The target was the YlxR domain-containing protein from Corynebacterium: MSEGTCTSVPSQGPVRTCIASRRTLPVQRLLRCVAVRDGDGADATVRVVPDPRRRLPGRGAWITPTVEAYETAVQRRAFARALHVPADADTQLVLEHIGAAKEKETDY

The starting binder was this nanobody, numbered sequentially along its chain: QVQLQESGGGLVQPGGSLRLSCAASGSVSSINNMGWYRQPPGKQREWVATINKKGSAVYADSVKGRFAISRDNAKNTVYLQMNDLKPEDTAVYYCNALQPGATSWGQGTQVTVSS

Computed backbone of the complex, before any changes:
Amino acid sequence: MSEGTCTSVPSQGPVRTCIASRRTLPVQRLLRCVAVRDGDGADATVRVVPDPRRRLPGRGAWITPTVEAYETAVQRRAFARALHVPADADTQLVLEHIGAAKEKETDY
Amino acid sequence: QVQLQESGGGLVQPGGSLRLSCAASGSVSSINNMGWYRQPPGKQREWVATINKKGSAVYADSVKGRFAISRDNAKNTVYLQMNDLKPEDTAVYYCNALQPGATSWGQGTQVTVSS
Repeated sequence: MSEGTCTSVPSQGPVRTCIASRRTLPVQRLLRCVAVRDGDGADATVRVVPDPRRRLPGRGAWITPTVEAYETAVQRRAFARALHVPADADTQLVLEHIGAAKEKETDY
Repeated sequence: QVQLQESGGGLVQPGGSLRLSCAASGSVSSINNMGWYRQPPGKQREWVATINKKGSAVYADSVKGRFAISRDNAKNTVYLQMNDLKPEDTAVYYCNALQPGATSWGQGTQVTVSS
């Protein structure tokens, strides 16, 4: 009856490395971000979008959801490296998400 | 390598407006995001608004609908239009500029909202 021993395991579960701090943290303390490509060919743009429900396909980058971590990630080009996207990929939606979450729990 | 010069702060009554400016000079071609932070008396500095090179802007919830950030890339200048000012908007306002490997900050400009 191994599944009946505990339904809440706060210290266990998947962990990921924050791209800004390089610390390994539980996924509950991190925001998953993914790259999306808008358009095709020469007009394609790349955006980095928040994926708080962890539903979007593809490579994920994980970041502590603070403005400080976001700025560190931009300064270090950490989104570009983690997501294999150009350094000029638009990350503004990630910052918008983080700014909203600072004042209350996020409502995605 | 980037120098930032803020201006436009001052004393204003509740409900009033101010327009802040931040002019960047030096190695400006690598600047990506520019933004505004503020430090209220006795509190930690907090994020207000950010704008990227394409003019896409994001705001803290506390200022949405009242503040508007804009950017003139030809002048390397960012603006913060502050409307419907409230006493809780009283703070030193700082401009910043993000570039690869560096973050630059201005000296700050005081905004005081008081009757």

Every structure and outcome here came from computation, and no affinity was measured.

The first mutant carried the swap S56Q in the binder's CDR2, and it ranked higher than the start. Serine and glutamine both made a backbone hydrogen bond to target Q92, so the gain may have arisen elsewhere: binder N33 and N52 picked up hydrogen bonds to target D90 and Q92, and binder W105 settled against target E71. This became the current lead.

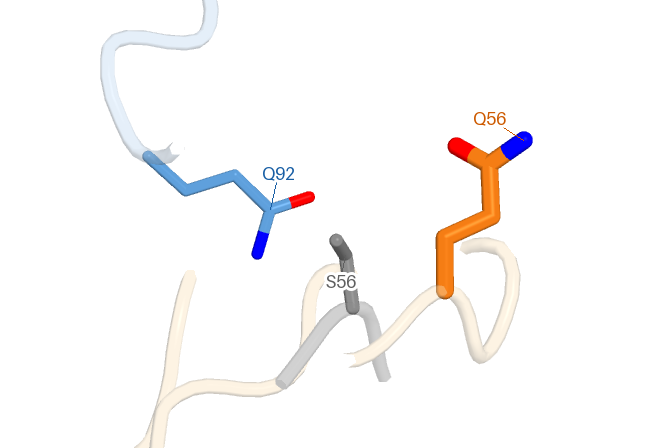
S56Q beside target Q92, with the old side chain gray, the new one orange and target residues blue. The close-ups each come from a single predicted structure, whose polar contacts are dashed; some don't hold up in repeat predictions, and the text doesn't count them.

Next came N32I and N33Q in CDR1 with L98I in CDR3, and predicted binding was stronger. Binder position 32 went from grazing target D88 to resting on V74 and R77, while position 33 moved its hydrogen bond from target D90 to Y70. I98 covered target E71, V74 and Q75, where leucine had met only V74. Fuller coverage of that helix probably helped, but the pose also shifted, and no single swap could take the credit. All three were carried forward.

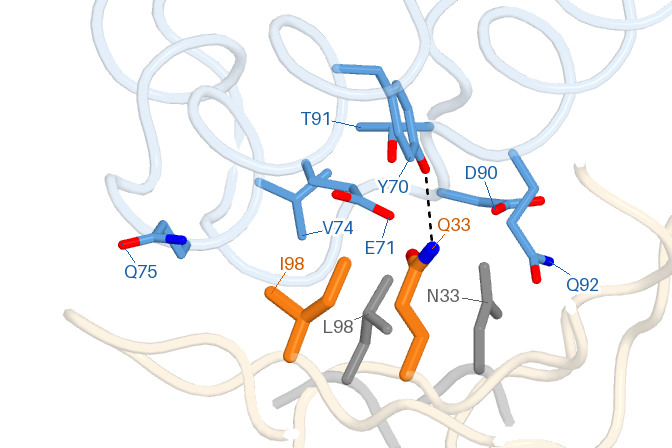
N33Q and L98I near target Y70, E71, V74, Q75 and D90.

Combining Q33F, I51Y and Q56K gave a mutant that ranked lower than the current lead. F33 lay against target Y70 and V74, and K56 formed a salt bridge with target E96. However, the pose moved, and the old residues' hydrogen bonds to target Y70 and Q92 disappeared, perhaps outweighing those gains.

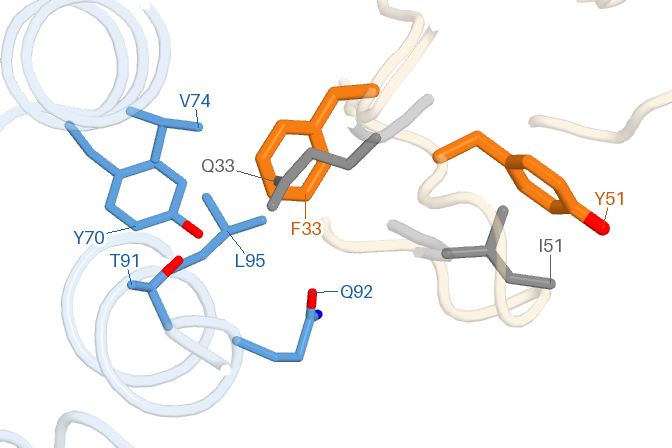
Q33F and I51Y near target Y70, V74 and Q92.

With V58P in CDR2, predicted binding was far weaker. Proline touched target Q92 and E96 as valine had, but nearby binder Q56 lost its backbone hydrogen bond to Q92. Proline restricts the backbone and lacks an amide hydrogen, so it may have distorted this stretch.

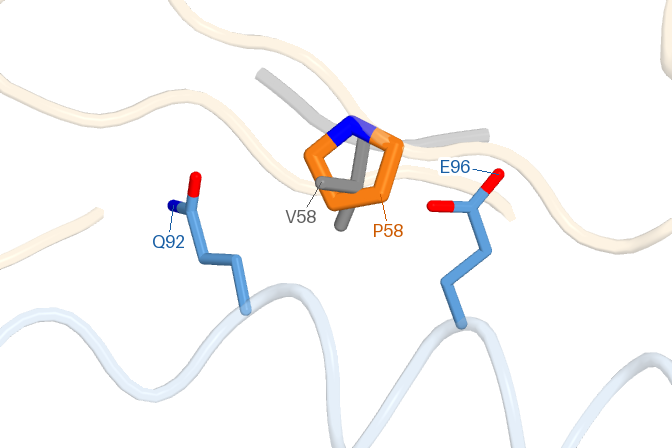
V58P beside target Q92 and E96.

V58Q, at the same position, ranked lower. Glutamine kept valine's contact with target Q92 but gave up E96, and binder D61 came close to that like-charged glutamate. Lost packing and repulsion plausibly cost more than a new salt bridge between binder K54 and target D88 returned.

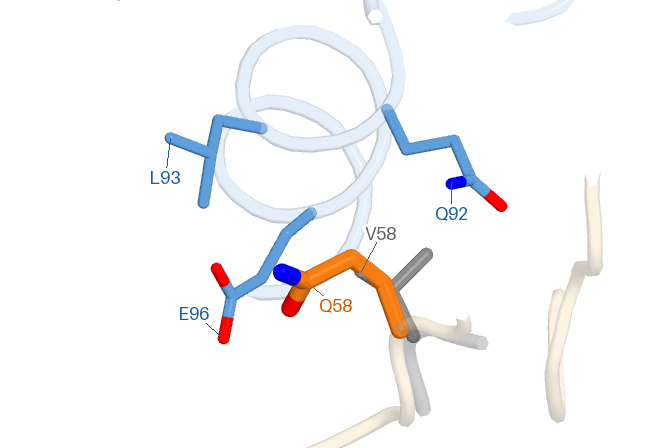
V58Q near target Q92, L93 and E96.

The CDR3 swap I98R weakened predicted binding. Where isoleucine had spanned target E71, V74 and Q75, arginine held only V74 and made no salt bridge with E71. Binder Q33 also lost its bond to target Y70, suggesting that the long, charged side chain disturbed the surrounding fit.

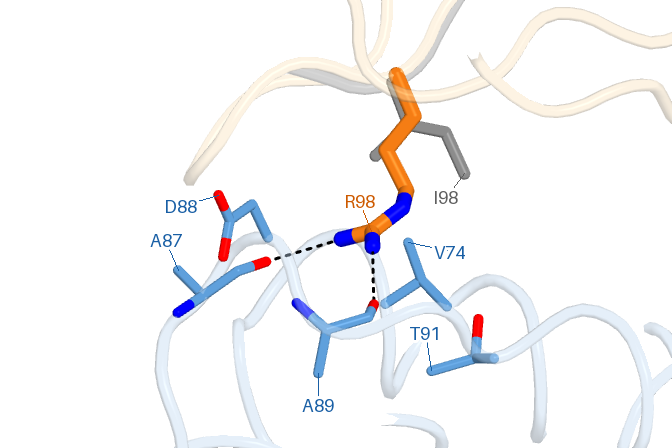
I98R near target V74, D88 and T91, with the old binder laid onto the new pose.

A mutant bearing Q33S, I98Y and P100H ranked far lower. In the current lead, Q33 bonded to target Y70, I98 sat on the same helix, and P100 lightly touched target Q75 and R77. The mutant could not be placed reliably, so there were no new contacts to explain the drop.

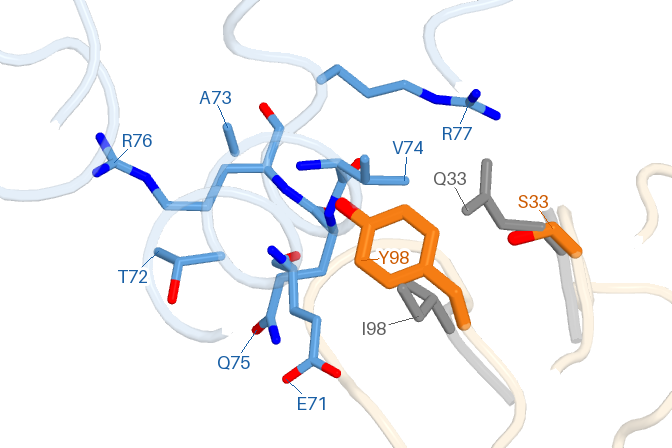
I98Y and Q33S laid onto the earlier design's pose, near target E71, V74 and Q75.

Predicted binding was weaker with I51L, Y59L and I98L together. Binder position 51 lost its backbone hydrogen bond to target Q92, and position 59 remained at the fringe of target E96. L98 retained only target V74, hinting that isoleucine's branching suited this helix better, although that swap was not tested alone.

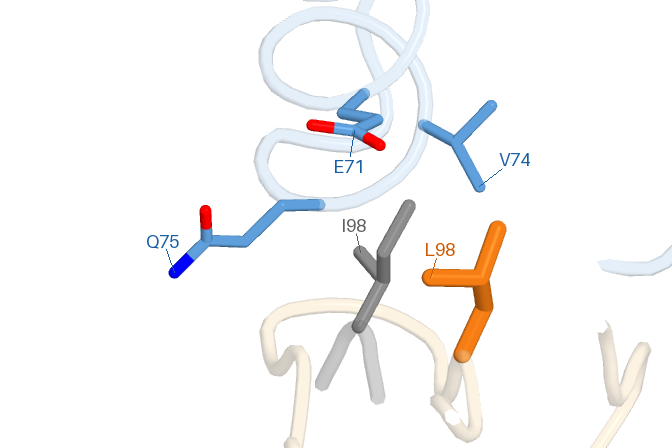
I98L against target E71, V74 and Q75.

In CDR1, I32Q lowered the ranking. Isoleucine had rested on target V74 and R77, whereas glutamine only brushed them, and binder N96 lost its hydrogen bond to target E71. A nonpolar side chain seemed the better partner for valine and the carbon stem of arginine.

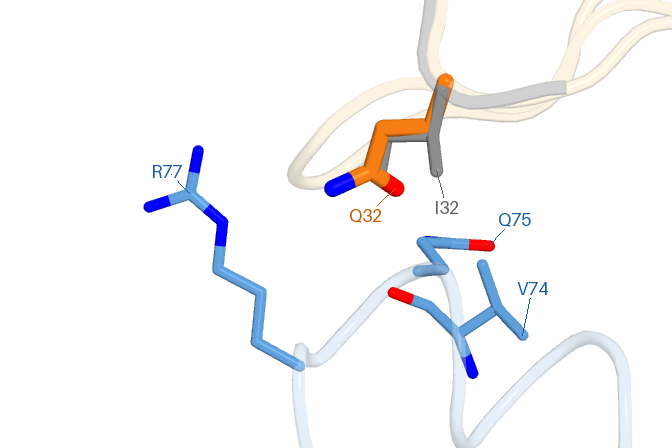
I32Q near target V74, Q75 and R77.

With N52F in CDR2, predicted binding was stronger. Asparagine had hardly reached target D90 and Q92, but phenylalanine lay against Q92 and L95. Binder V58 also gained target L95, while binder Q56 exchanged its backbone bond to target Q92 for packing. Covering the hydrophobic leucine likely drove the gain, and this mutant became the current lead.

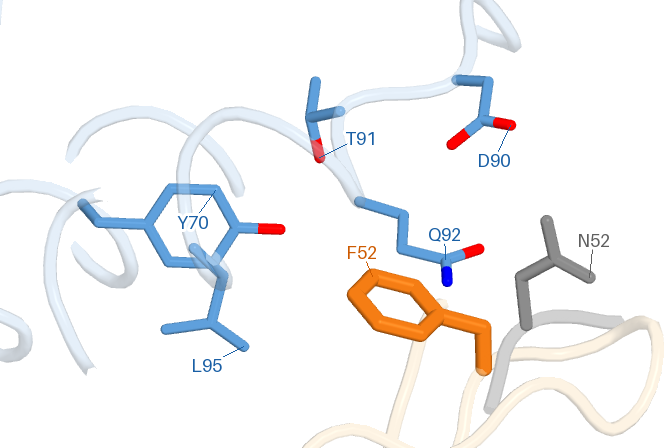
N52F near target D90, Q92 and L95.

The combination of Q33F, V58I and I98F ranked far below the current lead. The replaced residues had bonded to target Y70 and covered the target patches around L95 and V74. Three larger side chains might have crowded the interface, but without a dependable pose the cause stayed unknown.

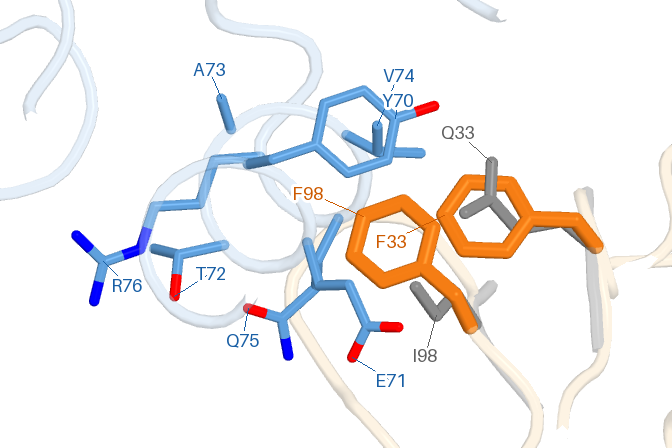
Q33F and I98F laid onto the earlier design's pose, near target Y70, E71, V74 and Q75.

On its own, I98H made predicted binding much weaker. Histidine kept isoleucine's contacts with target E71, V74 and Q75 and even added a hydrogen bond to E71. Binder I32 slipped from target V74 to D88, but the contacts did not readily explain so large a fall.

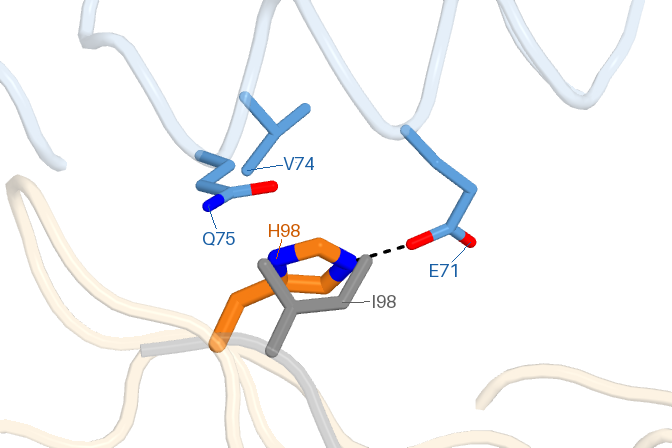
I98H against target E71, V74 and Q75.

Swapping in F52Y, N96Y and I98V sent the ranking sharply lower. Before, F52 had covered target Q92 and L95, N96 had bonded to target E71, and I98 had packed around target V74. No trustworthy pose emerged afterward, leaving each swap's role unresolved.

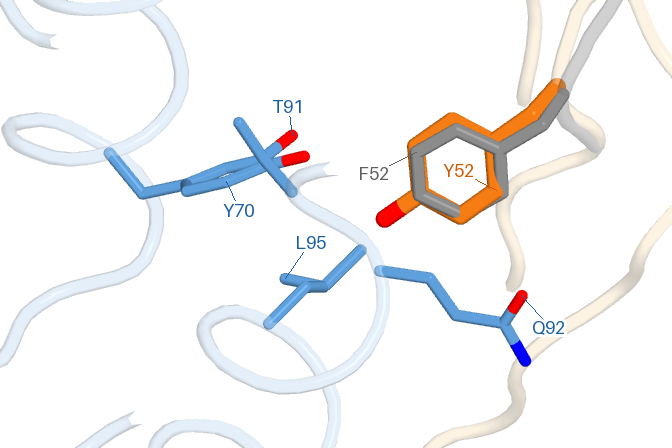
F52Y laid onto the earlier design's pose, near target Y70, Q92 and L95.

The CDR2 mutant T50Q ranked lower. Both threonine and glutamine leaned on target L95, and binder F52 gained a contact with target T91. The contacts offered no clear reason for the decline.

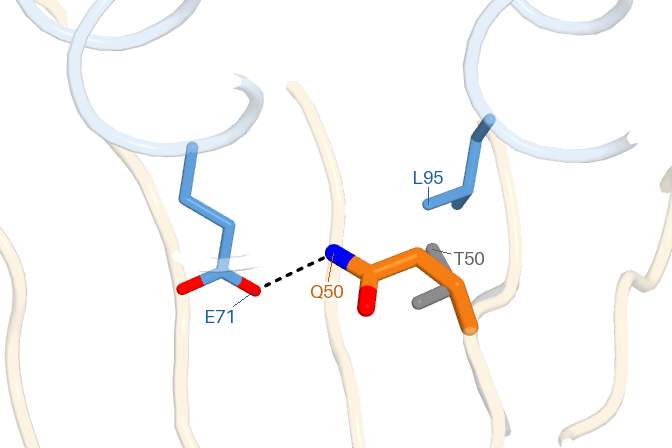
T50Q beside target E71 and L95.

Together, Q33F, I98L and Q99M gave weaker predicted binding. F33 traded the hydrogen bond to target Y70 for packing on Y70, E71 and V74. L98 let go of target V74, and position 99 went from skimming target Q75 to a backbone hydrogen bond with it. Meanwhile, target E71 lost its packing with binder Y37 and its bond to binder N96, which may have tipped the balance.

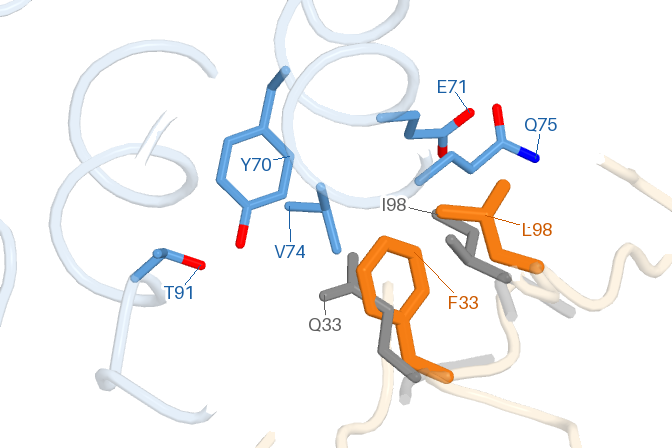
I98L and Q33F near target Y70, E71, V74 and Q75.

A mutant with T50R, Q99L and A102L ranked below the current lead. R50 kept threonine's contact with target L95 and added a salt bridge to target E71, while both leucines, like their predecessors, scarcely reached target Q75. Binder N96 lost its bond to E71, so arginine may have displaced a useful partner.

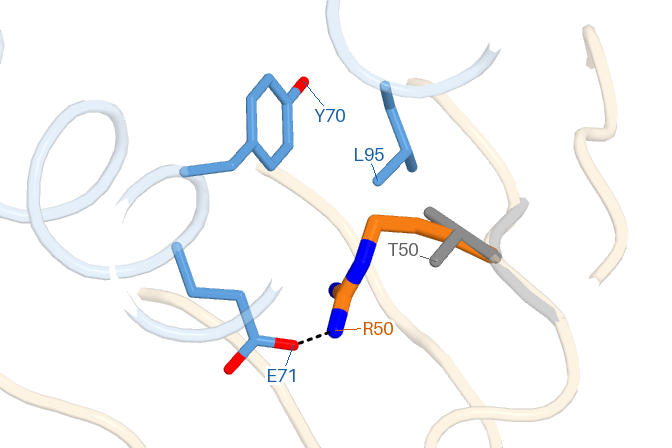
T50R near target Y70, E71 and L95.

The best design overall carried N32I, N33Q, N52F, S56Q and L98I. It ranked far higher than the start and had a confidently predicted interface.

Its sequence was: QVQLQESGGGLVQPGGSLRLSCAASGSVSSIIQMGWYRQPPGKQREWVATIFKKGQAVYADSVKGRFAISRDNAKNTVYLQMNDLKPEDTAVYYCNAIQPGATSWGQGTQVTVSS

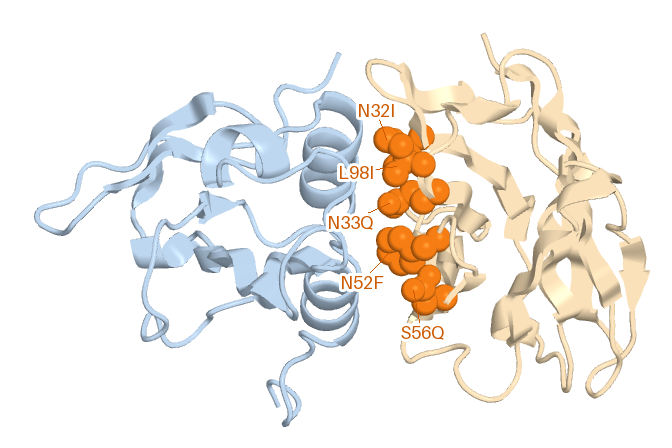
The final complex, with the target pale blue, the binder pale orange and side chains that differ from the start as orange spheres.

For this target, the predictions favored a binder that covered two hydrophobic spots on helices and made hydrogen bonds alongside them. Around target V74, they preferred isoleucine at binder positions 32 and 98. Around target L95 and Q92, they favored an aromatic F52 with compact T50 and V58, flanked by W47 and Q56. Neutral polar groups completed the interface: binder Q33 bonded to target Y70, binder Y37 and N96 to target E71, and binder T103 and the G101 backbone to target Q75.

The predictions disfavored arginine or histidine at binder position 98, proline at 58, and glutamine at 32, 50 or 58. Every mutant that replaced Q33 or I98 ranked lower, although Q33 was only ever replaced alongside other swaps. New salt bridges did not rescue mutants that gave up existing packing or hydrogen bonds, so the computed rankings favored preserving that fit first.